The binder covered a largely helical surface of a TPR repeat-containing protein from Planctomycetota. Aromatic and aliphatic side chains formed the middle of this surface, and charged and polar residues lay around its rim. The binder, a helical minibinder of 78 residues, met it with its first two helices. All structures and outcomes described here were computed rather than measured, with effects on binding inferred from models of the complex.

Target sequence: MSRREKIEAMLVDDPTDTFLRYSLAMEFRSEGNSEQSLEKLGELTRDKEPYVPAFFMAGQQLVELGRVDEARGMLRDGIEEARRQGNSHAAAEMSELLASLGSLGEGSDADEDDDL

Starting binder sequence: MSSAAAVSARERKQLERFVEVVRDILEESARNGDDPEDIERVKSEIEELRIPFMFQPTLAKIVAEFVEEEIEEALKRR

In the starting model, the binder's first helix ran past target R3, K6, M10, D14, D17, F19 and L20, forming salt bridges with the charged members of that group. Its second helix extended from target S30 and M26, across Y22 and P53, to A90 and E93. Each trial was made from, and compared with, the best design so far, here called the working design.

Trial 1 introduced F18W in the first helix, where the phenylalanine rested against target F19. Predicted affinity decreased, and the mutation was dropped. The tryptophan still lay against F19, and binder D24 gained a contact with target K6. The contacts did not explain the decline, although the larger indole ring may have fitted the available space less well.

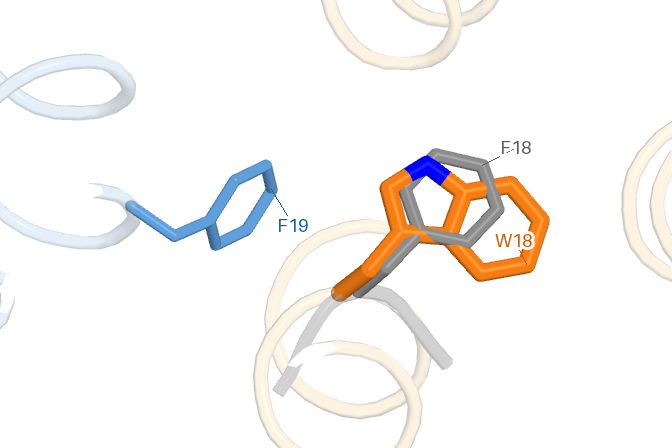
Binder F18W beside target F19, with the old side chain in gray, the new one in orange and target residues in blue. Dashes in these pictures mark polar contacts in a single prediction; only those that persist from model to model count as bonds in the text.

In trial 2, F18I replaced the same ring, again the partner of target F19, with a branched aliphatic side chain. The change was predicted to be tolerated but offered no advantage, so phenylalanine stayed. Isoleucine kept the contact with F19, suggesting that a moderately large hydrophobic group could serve here without being aromatic.

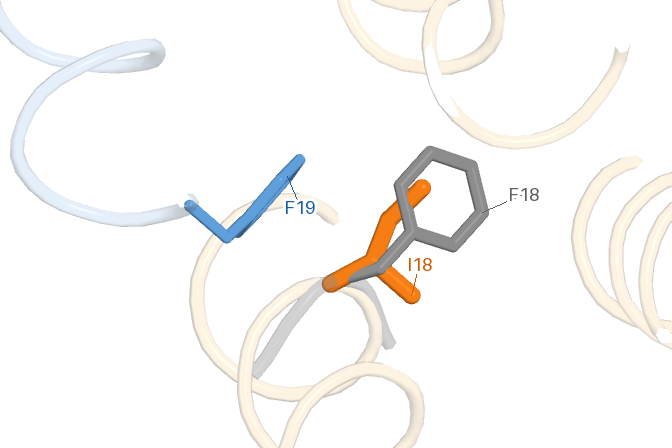
Binder F18I next to target F19.

Trial 3 combined E20V/P52M. Binder E20 lay against target M10, while binder P52, in the second helix, nestled among target F19, Y22, Y51 and P53. The modelled interface deteriorated sharply, and the pair was discarded. V20 had no consistent partner, and M52 reached F19, Y22 and Y51 but no longer target P53; binder V21 picked up a contact with F19. A long, flexible methionine plausibly suited this aromatic pocket less well than the compact proline ring, but the two mutations could not be separated here.

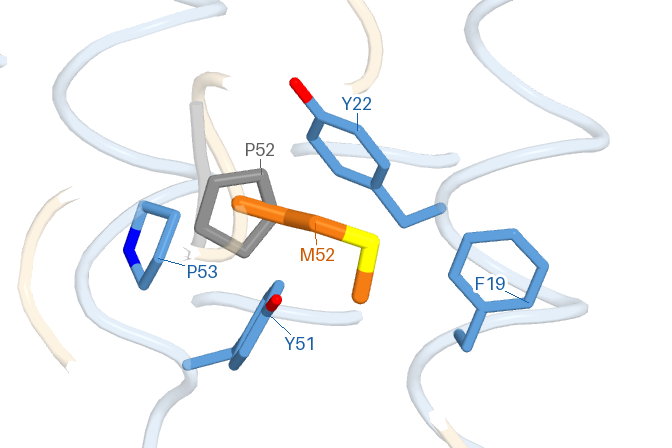
Binder P52M among target F19, Y22, Y51 and P53.

P52L/F55V, in trial 4, altered that proline together with binder F55, whose ring contacted target V52, P53, F56, A90 and E93 and whose backbone hydrogen-bonded to target N87. Computed binding went down steeply, leaving the working design unchanged. The binder could no longer be placed reliably on the target, so no new contacts could be assigned. Enlarging one well-surrounded side chain while shrinking another may have spoiled the fit of the second helix, with the share of each mutation unknown.

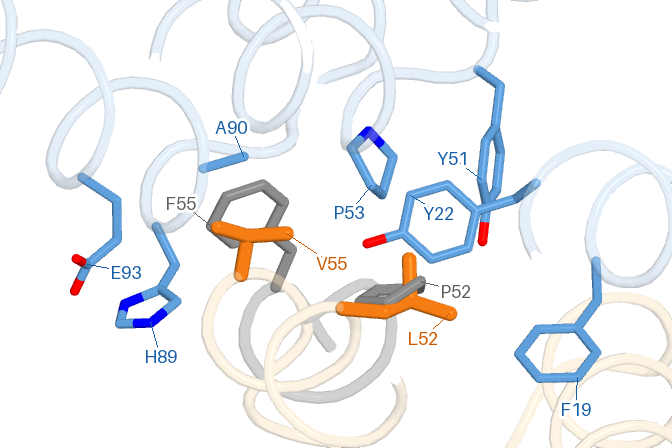
Binder P52L/F55V with target F19, Y22, Y51, P53, H89, A90 and E93.

Trial 5 tested F53I, at another binder phenylalanine that leaned on target F19. This was predicted to impair binding and was not retained. The isoleucine made no lasting contact with the target, although binder D24 again met target K6. Unlike position 18, position 53 seemed to need the reach of the ring to touch F19.

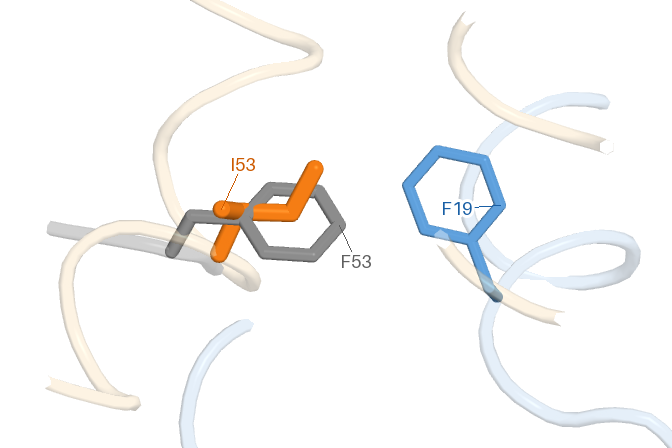
Binder F53I near target F19.

Trial 6 made the mutation E45M, where the glutamate sat against target S30 at the rim of the site. Predicted affinity was essentially unchanged, and glutamate was kept. Methionine touched target R3 as well as S30, binder D24 contacted target K6, and binder R41 no longer lay close to the similarly charged R3. These shifts brought no net benefit, perhaps because a nonpolar side chain had little to gain in polar surroundings.

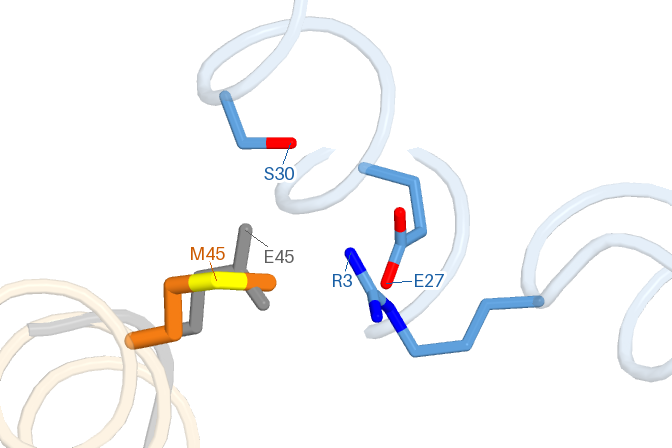
Binder E45M with target R3, E27 and S30.

The mutations in trial 7 were R10Y/P52M. Binder R10 only grazed target T18 and E49, whereas P52 occupied the pocket lined by target F19, Y22, Y51 and P53. The pair was predicted to be severely damaging and was rejected. Modelling gave no dependable arrangement of the complex. P52M was shared with the steep decline in trial 3, which cast suspicion on it, though this trial alone could not clear R10Y.

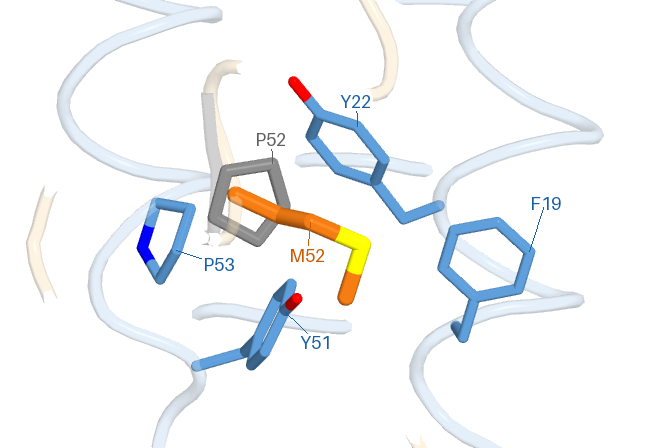
Binder P52M in the pocket of target F19, Y22, Y51 and P53.

Trial 8 paired I25V, at a binder residue lying against target R3, with P52D in the same aromatic pocket. Predicted affinity fell greatly, and neither mutation was carried forward. Once more, the position of the binder was too uncertain for contacts to be read. Burying a carboxylate among nonpolar rings is generally costly, which made P52D the likelier cause, although a contribution from I25V was not excluded.

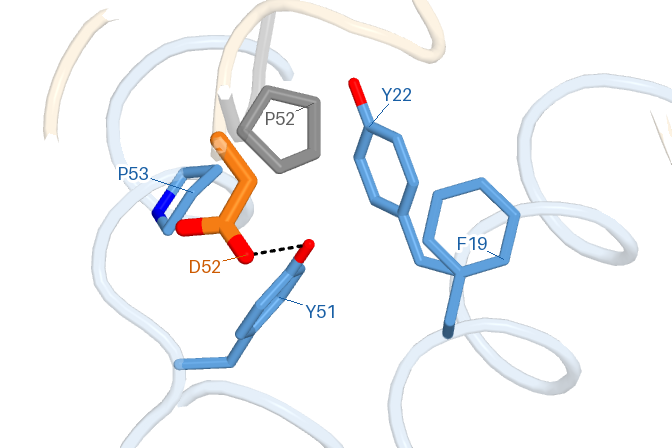
Binder P52D with target F19, Y22, Y51 and P53.

In trial 9, R10Y was made alone, replacing the arginine that skimmed target T18 and E49. Computed binding held level, so the starting sequence remained the working design. The tyrosine formed a hydrogen bond to T18, which probably added little at such a peripheral site. Because R10Y was tolerated by itself, the large decline in trial 7 was most reasonably attributed to P52M.

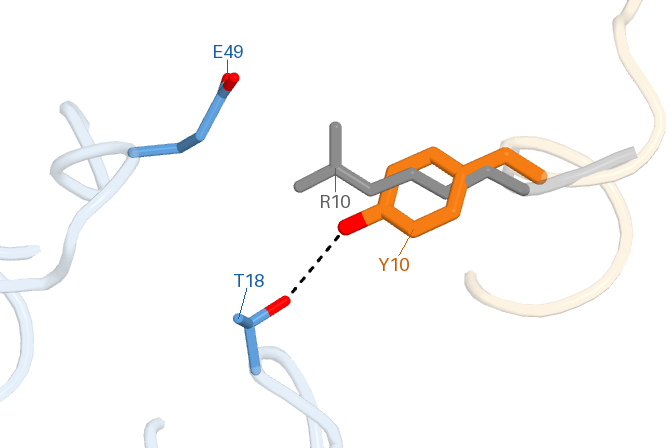
Binder R10Y beside target T18 and E49.

Trial 10 shortened an acidic side chain of the second helix with E48D. The glutamate had contacted target M26, R29 and M57, formed a salt bridge with R29 and taken part in a hydrogen bond to target Y22 through the backbone. The modelled interface improved, and E48D entered the working design. Aspartate preserved the salt bridge, the hydrogen bond and the contacts with both methionines, but no longer packed against R29. The shorter side chain may have held the same charge pair with less flexibility to lose. Binder D24 also met target K6, but that contact had appeared in earlier trials without any gain.

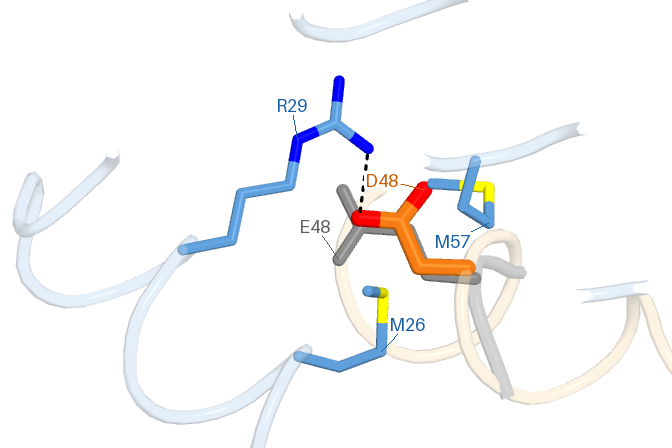
Binder E48D with target M26, R29 and M57.

Trial 11 introduced E28D/F55L. Binder E28 formed a salt bridge with target R3, and F55 filled the patch made by target V52, P53, F56, A90 and E93. Together the mutations were predicted to be neutral, and they were not adopted. D28 paired with both R3 and K6 of the target. L55 lost target V52 but kept the rest of the patch and the backbone hydrogen bond to N87, while binder D48 packed against target R29. Either both changes were harmless or a gain from one offset a loss from the other.

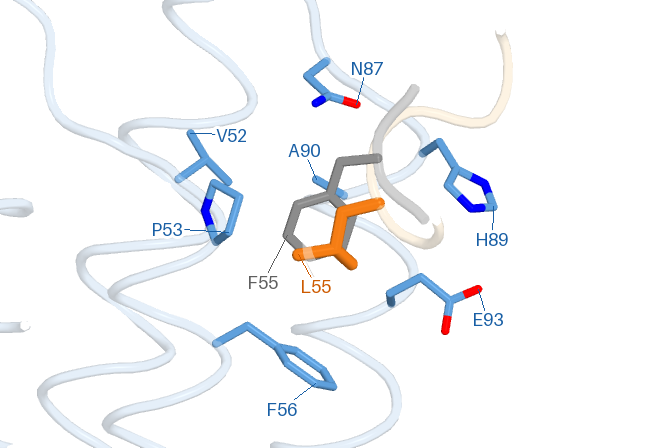
Binder F55L with target V52, P53, F56, N87, H89, A90 and E93.

R17I/K76R followed in trial 12. In the working design, binder R17 lay across target F19 and L20, although its salt bridges to target D14 and D17 in the starting model were no longer evident. K76, in the binder's third helix, had no regular contact with the target. Predicted affinity increased, and both mutations were carried forward. I17 contacted the same F19 and L20, R76 stayed clear of the target, and binder D48 packed against target R29. A fully nonpolar side chain may have suited F19 and L20 better than arginine did, but neither mutation was tested alone.

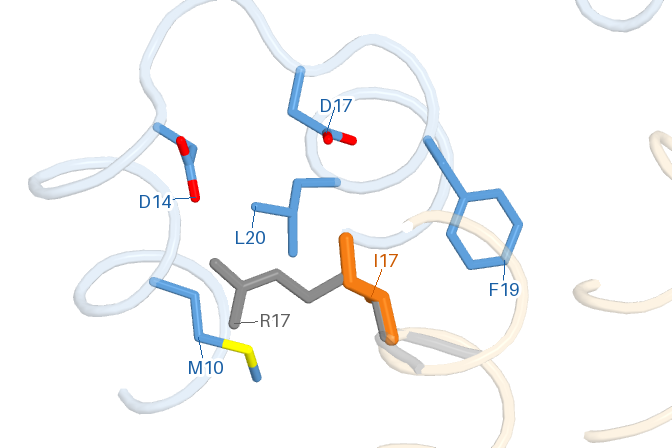
Binder R17I with target M10, D14, D17, F19 and L20.

Trial 13 comprised E45Q/F55W. Binder E45 at this stage touched target S30 and formed a salt bridge with target R3, and F55 still covered target V52, P53, F56, A90 and E93. The modelled interface neither improved nor deteriorated appreciably, and the working design stood. Q45 gave up the salt bridge and hydrogen-bonded to S30, while W55 retained the partners of phenylalanine and added target H89. The patch therefore appeared to have room for a larger ring, though the pair yielded no net gain.

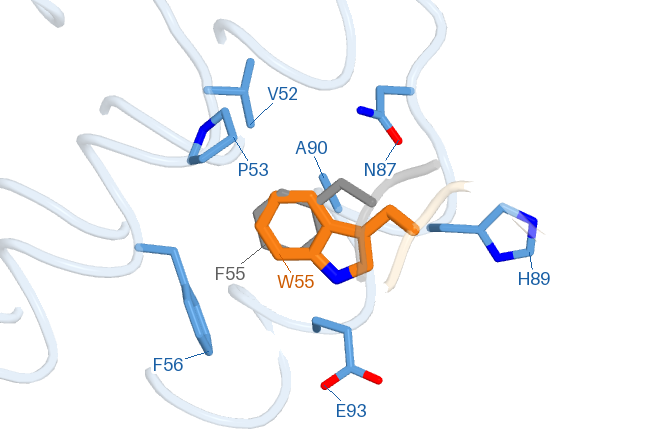
Binder F55W with target V52, P53, F56, N87, H89, A90 and E93.

In trial 14, I25M/F55I changed the binder isoleucine that rested on target R3 and the phenylalanine in that same patch. Computed binding went down, and the pair was set aside. M25 still touched R3, but I55 lost target F56. New contacts from binder Q14 to target T18 and from binder L49 to target F19 did not compensate. Leucine and tryptophan had both kept F56, so a side chain branched close to the backbone may have been poorly shaped to reach it; I25M could also have contributed.

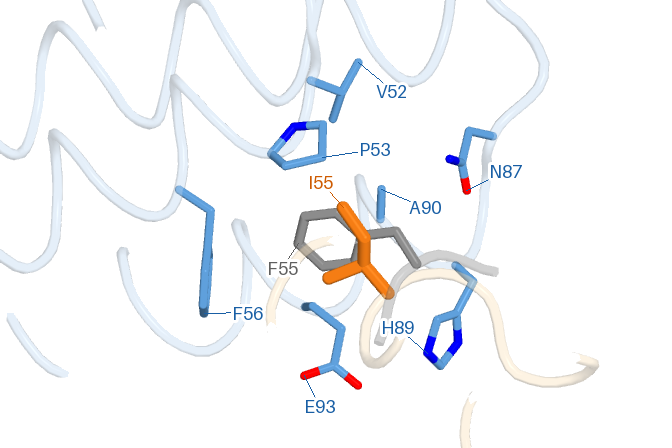
Binder F55I with target V52, P53, F56, N87, H89, A90 and E93.

Trial 15 introduced I17Y/R41K. Binder I17 contacted target F19 and L20, and binder R41 sat near the positive charge of target R3. The combination was predicted to be advantageous and became part of the working design. Y17 kept F19 and L20, spread onto target M10, D14 and D17, and hydrogen-bonded to D14. K41 formed a hydrogen bond with the backbone of target S30 and was no longer close to R3. Binder Q14 gained hydrogen bonds to target D17 and T18, while binder D48 ceased to pack against target R29. Tyrosine plausibly suited the boundary between nonpolar and acidic surface, and lysine may have eased a repulsion, but their effects were not separated.

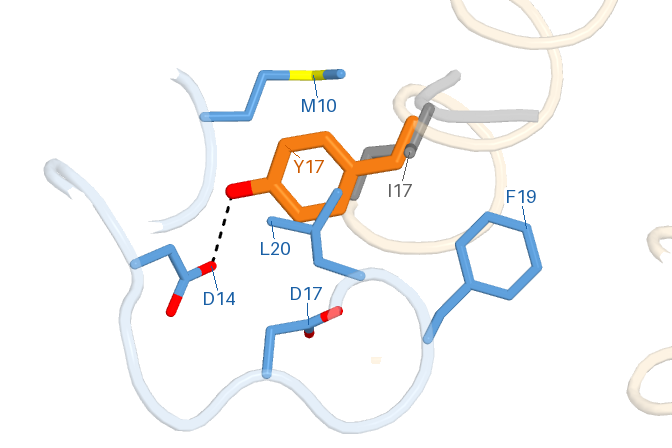
Binder I17Y with target M10, D14, D17, F19 and L20.

Trial 16 reduced the binder ring that rested on target F19 to a methyl group, through F18A. The mutation was predicted to impair binding, so F18 was retained. Alanine still touched F19 but presumably buried much less surface. Taken with the tryptophan and isoleucine results, this suggested a preferred size range at position 18.

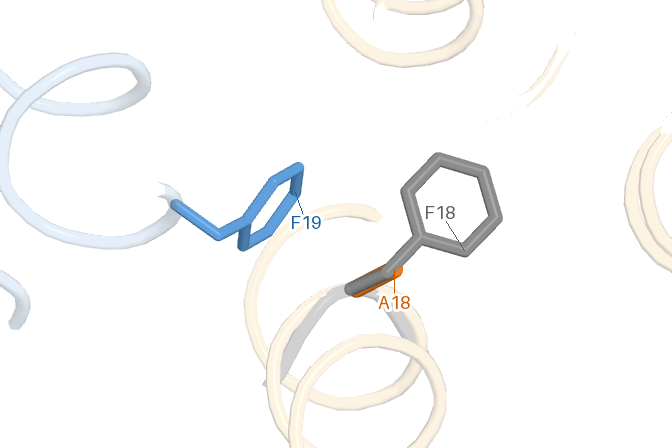
Binder F18A beside target F19.

Trial 17 examined I51V, at a second-helix residue in contact with target F56. Predicted affinity stayed about the same, and isoleucine remained. Valine touched target F56 and M57, and binder K41 hydrogen-bonded to target S30. The additional carbon of isoleucine thus appeared dispensable.

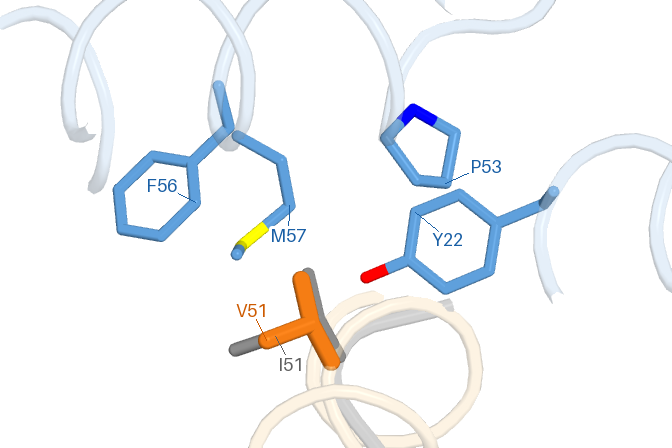
Binder I51V with target Y22, P53, F56 and M57.

The best design overall was the one from trial 15, which differed from the start by R17Y/R41K/E48D/K76R. Its interface was modelled with confidence, and its predicted binding was far better than that of the starting binder.

Final binder sequence: MSSAAAVSARERKQLEYFVEVVRDILEESARNGDDPEDIEKVKSEIEDLRIPFMFQPTLAKIVAEFVEEEIEEALRRR

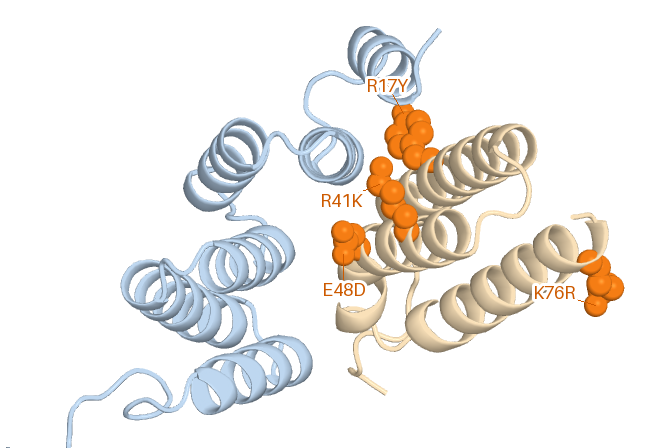
The whole final complex, with the target in pale blue, the binder in pale orange and the side chains that differ from the start as orange spheres.

Overall, the predictions favored a closely fitted nonpolar centre built around target F19 and the neighbouring rings. Binder P52 appeared to be the least replaceable residue, since every variant with methionine, leucine or aspartate there fared far worse, albeit always alongside a second mutation. Target F19 was also best served by phenylalanine rather than isoleucine at binder position 53, and by phenylalanine or isoleucine rather than tryptophan or alanine at position 18. Binder position 55 called for a large hydrophobic side chain that reached target F56: designs with leucine or tryptophan held level, whereas those with isoleucine or valine declined. Either isoleucine or valine sufficed at binder position 51.

At the rim, the models favored aspartate at binder position 48, paired with target R29. They also favored the combination of tyrosine at position 17, spanning target F19, L20 and D14, with lysine at position 41, directed toward target S30. Acidic binder residues at positions 24, 28 and 45 complemented target K6 and R3, although the charge at 45 seemed optional, and an added hydrogen bond from position 10 brought no predicted gain. The changes to avoid, on these predictions, were those that displaced the proline or loosened the packing against target F19 and F56.